Target, a MarR family winged helix-turn-helix transcriptional regulator from Rhodobacterales: MSSRKSRIWDAGLDHERRRWPFFWISQVNEAYMRALERRIKPIGIDAPRWRAMMSLYEEDYLSISEIAELSAVKLNTTTKVVQRMIADGLVTTRVRPTDGRVTEVCLTAEGNRLRALAVKEAAFVFEASFGKVPVEDMDRMNALLAGVLEDLRKL

Starting design, a 94-residue minibinder: GRYRITVTLTHELAEDPVDYTITVAGVTLTVTFTDNGDGTWTATVTGIFDIDVAPSKEEAAAYEIAADIQDEVEDRYPEFNDPRAELIIEIEKL

This is the structural model for those sequences.
């Protein structure tokens, strides 16, 4: 383990940054977010709102803590995003039926409408970037990244 | 309207905390810590606030106060800003 970390460190820092997978992960994510932000800014959605909206994609009701965890955004940032979305009529809240101390967040009709517009823009960015990638390569990449993420969360 | 706002944060802390006071929206509040016995601590802050805005804006204003309380606690104990920390915000109109 120690020897393996040393080899990656040496290779990644001195001459072969492109062999360091986090180089590509960082660059791809930055480029993706820049492209998406340019397209969703005109409809009033910034990157933090986009992440919160997508966290609510498969689960209609989530606490602020759950949104923060799913979006990998700091908890305080997530609270402020939700507060501003409440102010703009994009989300509403309710008391969680199974735990009366927990407040859950849900998109309003207007919030859902704006998310649908943003999803169309995200689909354009996806097609422009991953549209030529075969499904099997995509599936393998997703599996590798998921495994790496699981290992990182143990630290 | 008049609201009771409670912010509760739970996470591991590097050092044992000490209760302290903060000021949010002109109200002096105590941050009270509970030792959960498993390396985690719960910070609890409760205050009563007069929110002087249009009724349709009161909920958003209450969440703004809650976020400000959270900011004050996180500024002193940054471990609570971890996305895996548990946050509970309770807002009650009195």
């Amino acid at each position: 383990m120690s020897s393996r970390k040393s080899r990656i460190w040496d290779a990644g820092l001195d001459h072969e940054r492109r062999r360091w997978p986090f180089f590509w992960i960082s660059q791809v994510n930055e480029a993706y977010m820049r492209a998406l932000e340019r397209r969703i800014k005109p409809i009033g959605i910034d990157a933090p709102r986009w992440r919160a909206m997508m966290s609510l994609y498969e689960e209609d009701y989530l606490s602020i803590s759950e949104i923060a965890e799913l979006s990998a955004v700091k908890l305080n940032t997530t609270t402020k995003v939700v507060q501003r979305m409440i102010a703009d009529g994009l989300v509403t809240t309710r008391v969680r039926p199974t735990d009366g101390r927990v407040t859950e967040v849900c998109l309003t009709a207007e919030g859902n409408r704006l998310r649908a517009l943003a999803v169309k823009e995200a689909a354009f960015v996806f097609e422009a970037s991953f549209g030529k990638v075969p499904v099997e390569d995509m599936d393998r990449m997703n599996a590798l990244l998921a495994g790496v993420l699981e290992d990182l969360r143990k630290l | 309207g008049r609201y009771r706002i409670t912010v509760t944060l739970t996470h591991e802390l590097a050092e044992d905390p000490v209760d302290y006071t903060i000021t949010v929206a002109g109200v002096t509040l105590t941050v009270t810590f509970t030792d959960n016995g498993d390396g985690t601590w719960t910070a609890t802050v409760t205050g009563i606030f007069d929110i002087d805005v249009a009724p349709s804006k009161e909920e958003a204003a209450a969440y703004e106060i809650a976020a400000d309380i959270q900011d004050e606690v996180e500024d002193r104990y940054p471990e609570f800003n971890d996305p895996r920390a548990e946050l509970i915000i309770e807002i009650e109109k009195l």

The site spans a helical stretch of the target from Ile64 to Ala87, including a loop at Ala72 to Lys74, plus strand residues Thr93 and Thr103 and the loop at Gly100 to Val102. The binder meets it with its first helix, the loop that follows and its fifth strand. All structures and effects described here are model predictions, untested by experiment.

Each candidate adds mutations to the current lead, the best design so far, and is compared with it. Mutations always refer to the binder.

What happens when the starting design takes Thr32→Asp in the third strand and Tyr63→Phe in the helix?

Result: The modelled interaction gets stronger, and this candidate becomes the current lead. Phe63 keeps tyrosine's contacts with target Gln83, Ile86 and Thr93 and adds Ile64 and Val82. Shedding the hydroxyl plausibly suits this largely nonpolar patch. Position 32 has no lasting contact either way, though its contribution cannot be separated out.

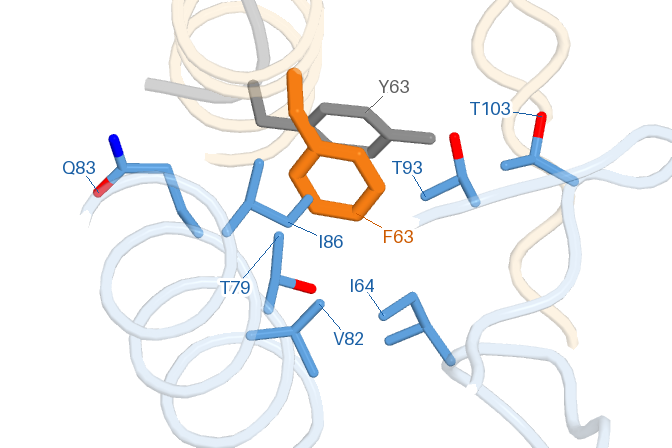
Tyr63→Phe near target Ile64, Val82, Gln83, Ile86 and Thr93, with the old side chain gray, the new one orange and target residues blue. Here and below, any dashes link polar atoms that lie close in one sampled model; the description keeps to bonds found in a majority of the models.

How do two helix mutations, Glu59→Leu and Glu74→Lys, fare?

Result: The predicted interaction is much weaker, and the lead stays. Binder Glu59 hydrogen-bonded to target Thr92 and Thr93, which leucine's side chain cannot do, while Glu74 only grazed Leu75 and Asn76. The candidate has no reliable placement, so the lost bonds and the charge reversal both remain suspects.

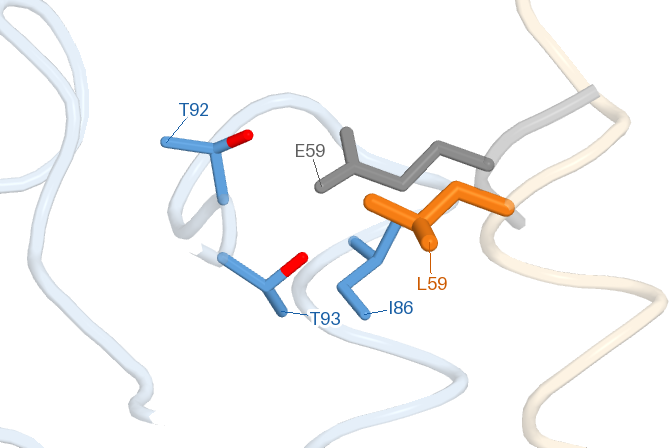
Glu59→Leu beside target Ile86, Thr92 and Thr93.

What about Glu59→Trp and Gln70→Ile in the helix, Asn81→Asp in the loop and Glu86→Gln in the fifth strand?

Result: Modelled binding weakens sharply, with no trustworthy pose. Three hydrogen-bonding residues change together: in the lead, Glu59 bonds to the target's threonines, Gln70 to target Thr79, and Asn81 to the backbone of target Leu75 and Asn76. Any of these changes could be costly. Binder Glu86 only skimmed the target.

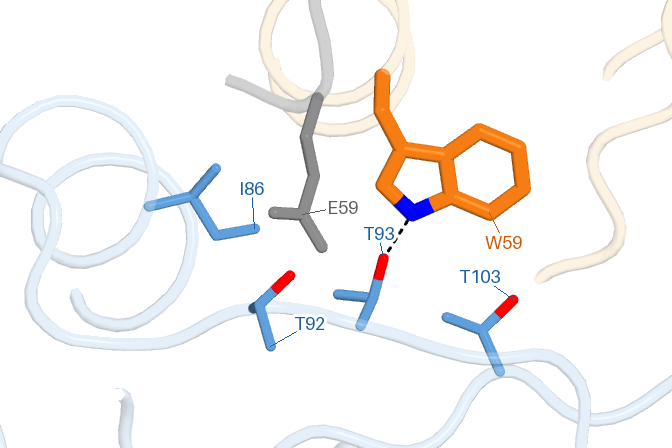
Glu59→Trp with target Ile86, Thr92, Thr93 and Thr103.

What follows from Glu74→Val in the helix and Pro83→Leu in the loop?

Result: The modelled interaction becomes much stronger, and both mutations are carried forward. Proline lay against target Ala68 and Val73, whereas leucine lies against Ala72 and Val73. A flexible hydrophobic side chain may fit this nonpolar target loop better. Val74 makes no steady contact, but removing an acid from the rim could also help.

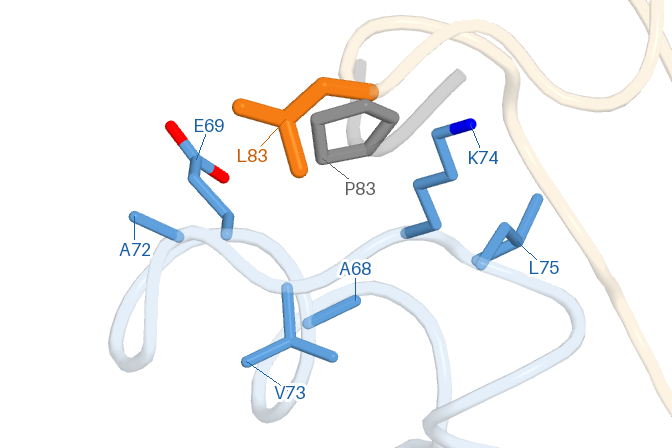
Pro83→Leu among target Ala68, Ala72, Val73 and their neighbors.

How does the lead respond to Ala67→Val in the helix and Glu90→Gln in the fifth strand?

Result: Predicted binding is far weaker, and the model cannot place the binder with confidence. Binder Ala67 sat against target Thr79, where a branched side chain may lack room. Binder Glu90 rested on target Arg101, so neutralizing it may remove a useful attraction.

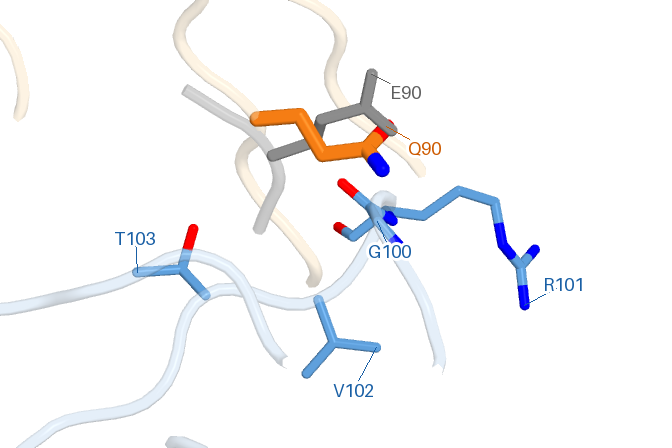
Glu90→Gln near target Arg101, with the candidate overlaid on the lead's pose.

What do Glu59→His and Phe63→Ala in the helix do alongside Phe80→Met and Ala85→Phe in the loop?

Result: They greatly weaken the modelled interaction, leaving no dependable pose. Alanine cannot fill the space Phe63 occupied between target Ile64, Val82 and Ile86, and histidine may not reproduce Glu59's hydrogen bonds. Both loop residues had only brushed the target. No single cause can be assigned.

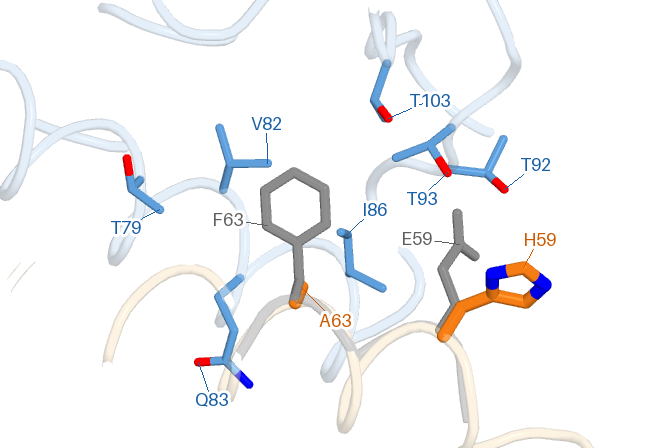
Phe63→Ala and Glu59→His near target Gln83, Ile86 and Thr93, overlaid on the lead's pose.

What is the effect of Ala60→Met in the helix with Phe80→Arg in the loop?

Result: The interaction is predicted to be much weaker. Met60 still touches target Ile86 and Ala87, but alanine's backbone hydrogen bond to target Gln83 is gone. A longer side chain may stop the helices from settling close together. Arg80 also gives up phenylalanine's faint contact with target Leu75.

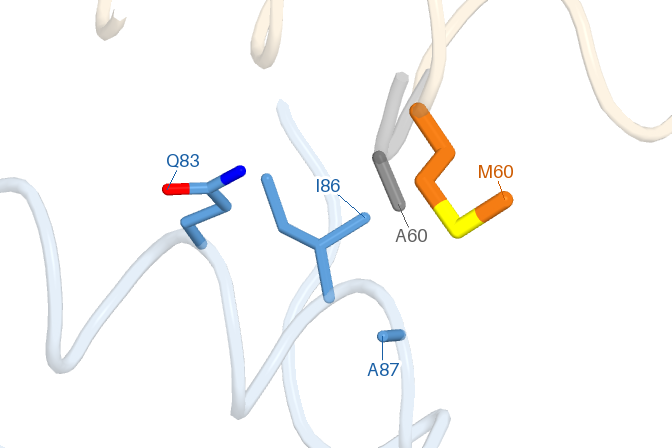
Ala60→Met against target Gln83, Ile86 and Ala87.

Where do Leu9→Ile in the first strand, Glu59→Tyr in the helix, Ala85→Leu in the loop and Glu86→Ala in the fifth strand take the design?

Result: To a far weaker modelled interaction. Leu85 gains contact with target Leu75 and a backbone hydrogen bond to Ser65, while positions 9 and 86 stay marginal. However, Tyr59 loses target Thr92, and binder Ile89 loses its backbone pairing with target Thr103. These losses may outweigh the gains.

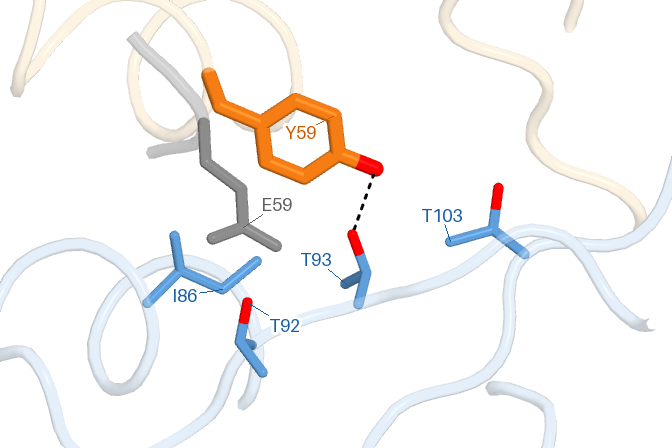
Glu59→Tyr facing target Ile86, Thr92, Thr93 and Thr103.

How do Asp71→Leu in the helix and Ile88→Thr in the fifth strand compare with the lead?

Result: Computed binding falls steeply, and no convincing pose emerges. Leucine cannot form Asp71's salt bridge with target Lys80. Threonine offers less nonpolar surface than Ile88, which lay against target Arg101 and Val102. Either change could account for the decline.

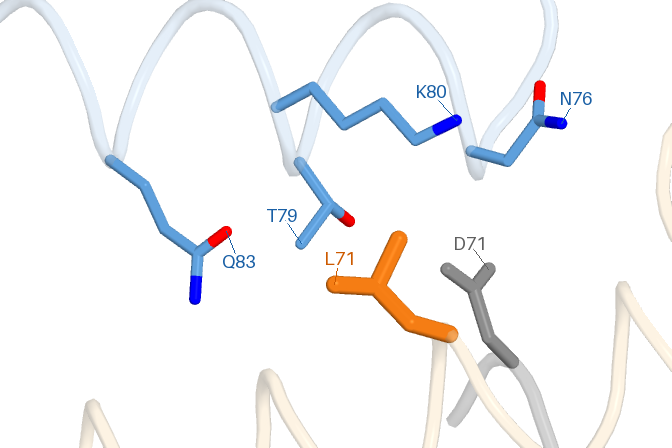
Asp71→Leu near target Asn76, Thr79, Lys80 and Gln83.

What happens with two tyrosines in the fifth strand, Glu86→Tyr and Ile88→Tyr?

Result: The modelled interaction gets much weaker. Tyr88 keeps isoleucine's contact with target Val102 but loses Arg101, and Tyr86, like the glutamate, only skims Ser65. The rings add no contacts, and removing an acid may be unhelpful near a site with several basic residues.

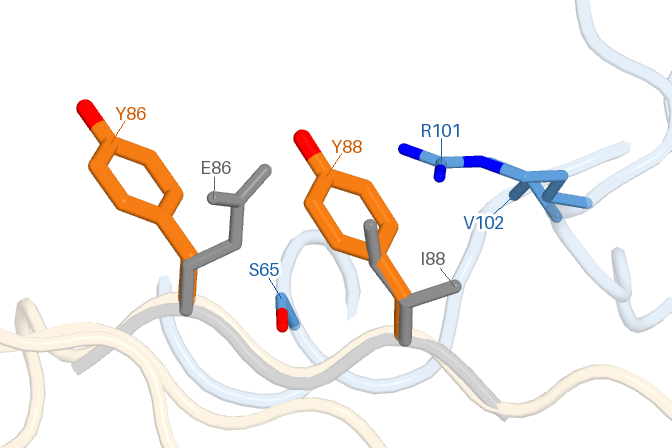
Ile88→Tyr and Glu86→Tyr with target Ser65, Arg101 and Val102.

What comes of Glu59→Lys, Ala60→Asp and Phe63→Trp in the helix, plus Ile88→Leu in the fifth strand?

Result: Predicted binding weakens, so the lead is retained. Lys59 holds none of glutamate's contacts. Asp60 hydrogen-bonds to target Gln83 but leaves Ile86, and Trp63 loses target Thr79 and Val82. Leu88 adds target Val95, which apparently does not offset the poorer fit of the helix.

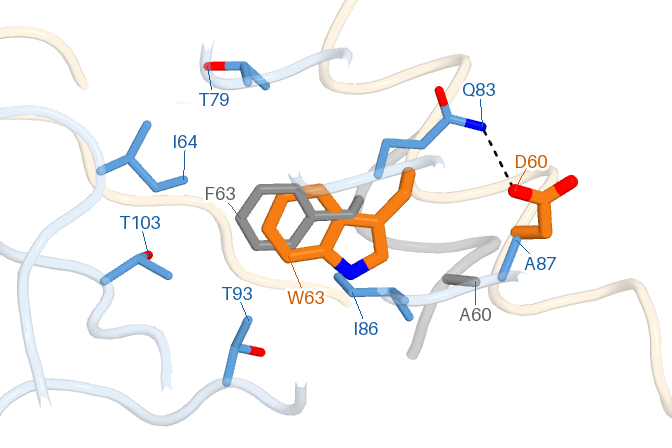
Phe63→Trp and Ala60→Asp near target Ile64, Gln83, Ile86 and Ala87.

How do Glu59→Asp in the helix and Leu87→Phe in the fifth strand perform?

Result: The modelled interaction is far weaker. Aspartate keeps the charge but, being shorter, loses the hydrogen bonds to target Thr92 and Thr93. Phe87 retains leucine's contacts with target Ile64, Ser65 and Leu75 and reaches Thr79, which binder Phe63 now leaves. The two rings may compete for space.

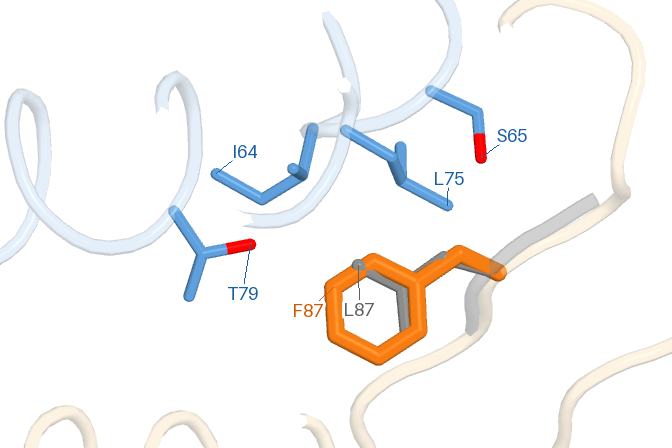
Leu87→Phe among target Ile64, Ser65, Leu75 and Thr79.

What about Glu59→Ile, Phe63→Met and Ala66→Val in the helix, with Arg84→Gly in the loop?

Result: The modelled interaction strengthens, and all four mutations enter the current lead. Ile59 keeps only target Ile86, and Met63 only Gln83 and Ile86. Val66 newly grazes target Thr79, while position 84 stays out of contact. Binder Ile89 now packs against target Ile64 and Thr103, perhaps because methionine leaves it room. The contacts only partly explain the gain, but they show that Glu59's hydrogen bonds are dispensable in this combination.

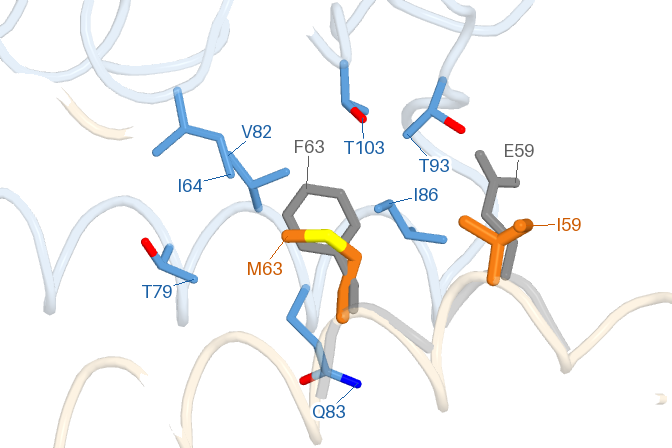
Phe63→Met and Glu59→Ile near target Ile64, Gln83, Ile86 and Thr103.

What happens when those helix positions change again, through Ile59→Phe and Met63→Thr?

Result: A large drop in predicted binding follows. Phe59 touches target Thr93 instead of Ile86, while the shorter Thr63 still meets Gln83 and Ile86. Binder Ile89 loses its backbone pairing with target Thr103, and binder Ile88 leaves Val102, suggesting that changes in the helix unsettle the strand.

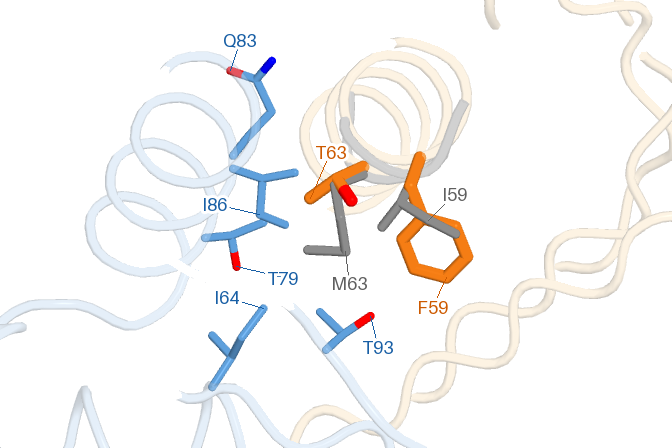
Met63→Thr and Ile59→Phe by target Gln83, Ile86 and Thr93.

How does the design take Val66→Glu in the helix and Glu86→Phe in the fifth strand?

Result: The modelled interaction becomes much weaker, with no credible placement. Val66 only grazed target Thr79, and Glu86 only grazed Ser65, so contacts explain little. A charge at position 66 might be awkwardly buried, or the acid at 86 might matter at longer range.

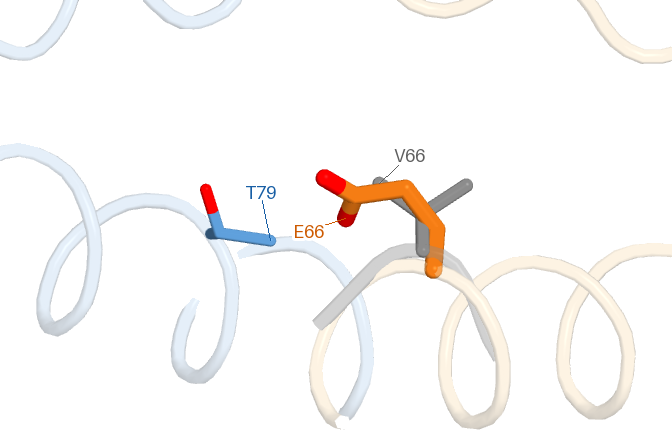
Val66→Glu beside target Thr79.

What do neighboring phenylalanines in the helix, Gln70→Phe and Asp71→Phe, bring?

Result: Computed binding gets weaker, and the lead stands. Phe70 covers target Leu75, Asn76 and Thr79, and Phe71 covers Asn76 and Lys80. Gone are glutamine's hydrogen bond to Thr79 and aspartate's salt bridge with Lys80. Extra packing seems a poor substitute for polar partners here.

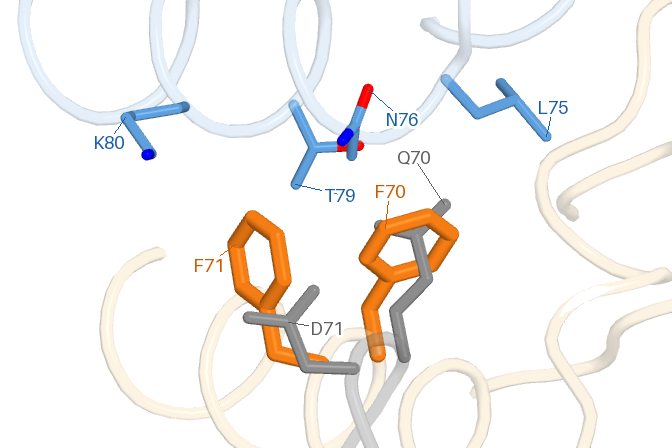
Gln70→Phe and Asp71→Phe against target Leu75, Asn76, Thr79 and Lys80.

What is the outcome of Ala60→Leu in the helix and Glu86→Leu in the fifth strand?

Result: The predicted interaction weakens greatly. Leu60 touches target Gln83, Ile86 and Ala87, but alanine's backbone hydrogen bond to Gln83 disappears, and binder Ile59 leaves target Ile86. As with methionine, crowding is a plausible cause. Leu86 stays marginal, though its lost charge may contribute.

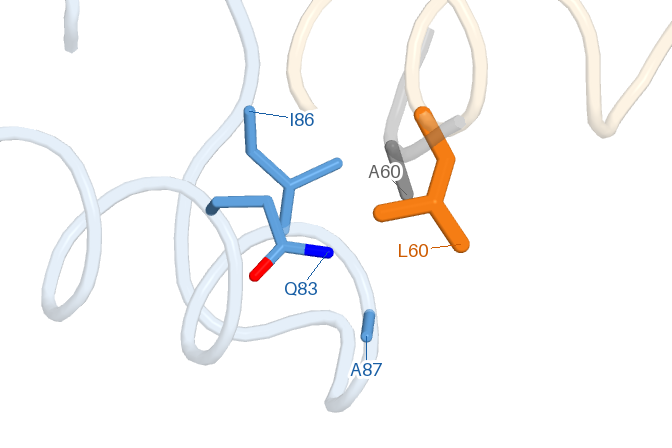
Ala60→Leu facing target Gln83, Ile86 and Ala87.

How do Ala60→Asp and Met63→Trp behave together in the helix?

Result: Modelled binding is much weaker, and the lead is kept. Trp63 extends methionine's contacts to target Ile64, Val82, Thr93 and Thr103. Yet Asp60 retains only target Ala87, binder Ile59 and Glu64 lose their partners, and binder Ile89 stops packing against Thr103. The large ring, the new charge or both may displace neighboring contacts.

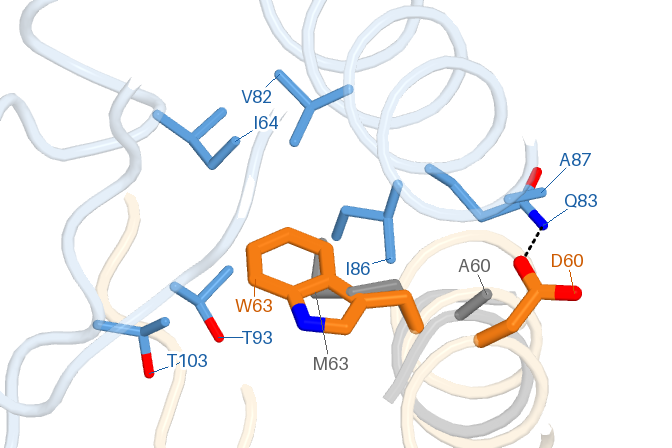
Met63→Trp and Ala60→Asp among target Ile64, Gln83, Ile86, Ala87 and Thr103.

The best design overall carries Thr32→Asp, Glu59→Ile, Tyr63→Met, Ala66→Val, Glu74→Val, Pro83→Leu and Arg84→Gly. Its modelled interaction is much stronger than the starting design's, and its interface is predicted with confidence.

Final sequence: GRYRITVTLTHELAEDPVDYTITVAGVTLTVDFTDNGDGTWTATVTGIFDIDVAPSKEIAAAMEIVADIQDEVVDRYPEFNDLGAELIIEIEKL

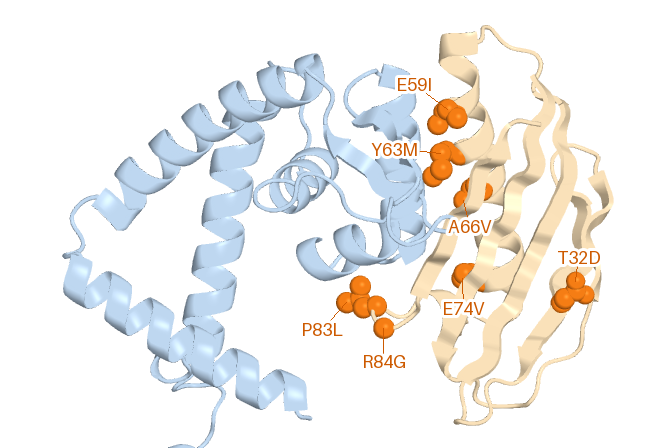
The final complex, with the target pale blue, the binder pale orange and side chains that differ from the start as orange spheres.

What does this target want from a binder? Since every candidate combined mutations, the preferences at single positions are inferences. Against target Gln83, Ile86 and Ala87, the predictions favor a close-fitting nonpolar helix face: isoleucine at binder position 59, a small alanine at 60, and methionine or phenylalanine at 63. Shape and context seem to count, since the candidate with Leu59 did poorly.

Further along, they favor polar partners, with binder Gln70 bonding to target Thr79, Asp71 to Lys80 and Asn81 to Asn76. Binder Leu83 covers target Ala72 and Val73. In the fifth strand, aliphatic Leu87, Ile88 and Ile89 meet target Ile64, Leu75 and Arg101 to Thr103, with backbone bonds to Ser65 and Thr103, and binder Glu90 lies against target Arg101.

The predictions argue against enlarging binder position 60, placing aromatics at 59, using tryptophan or very short side chains at 63, and trading the polar pairs for hydrophobic bulk. Every candidate that replaced binder Glu86 also had weaker modelled binding, despite that residue's slight contact. Additional contacts are a poor guide when they come at the cost of those already holding the helix and strand in place.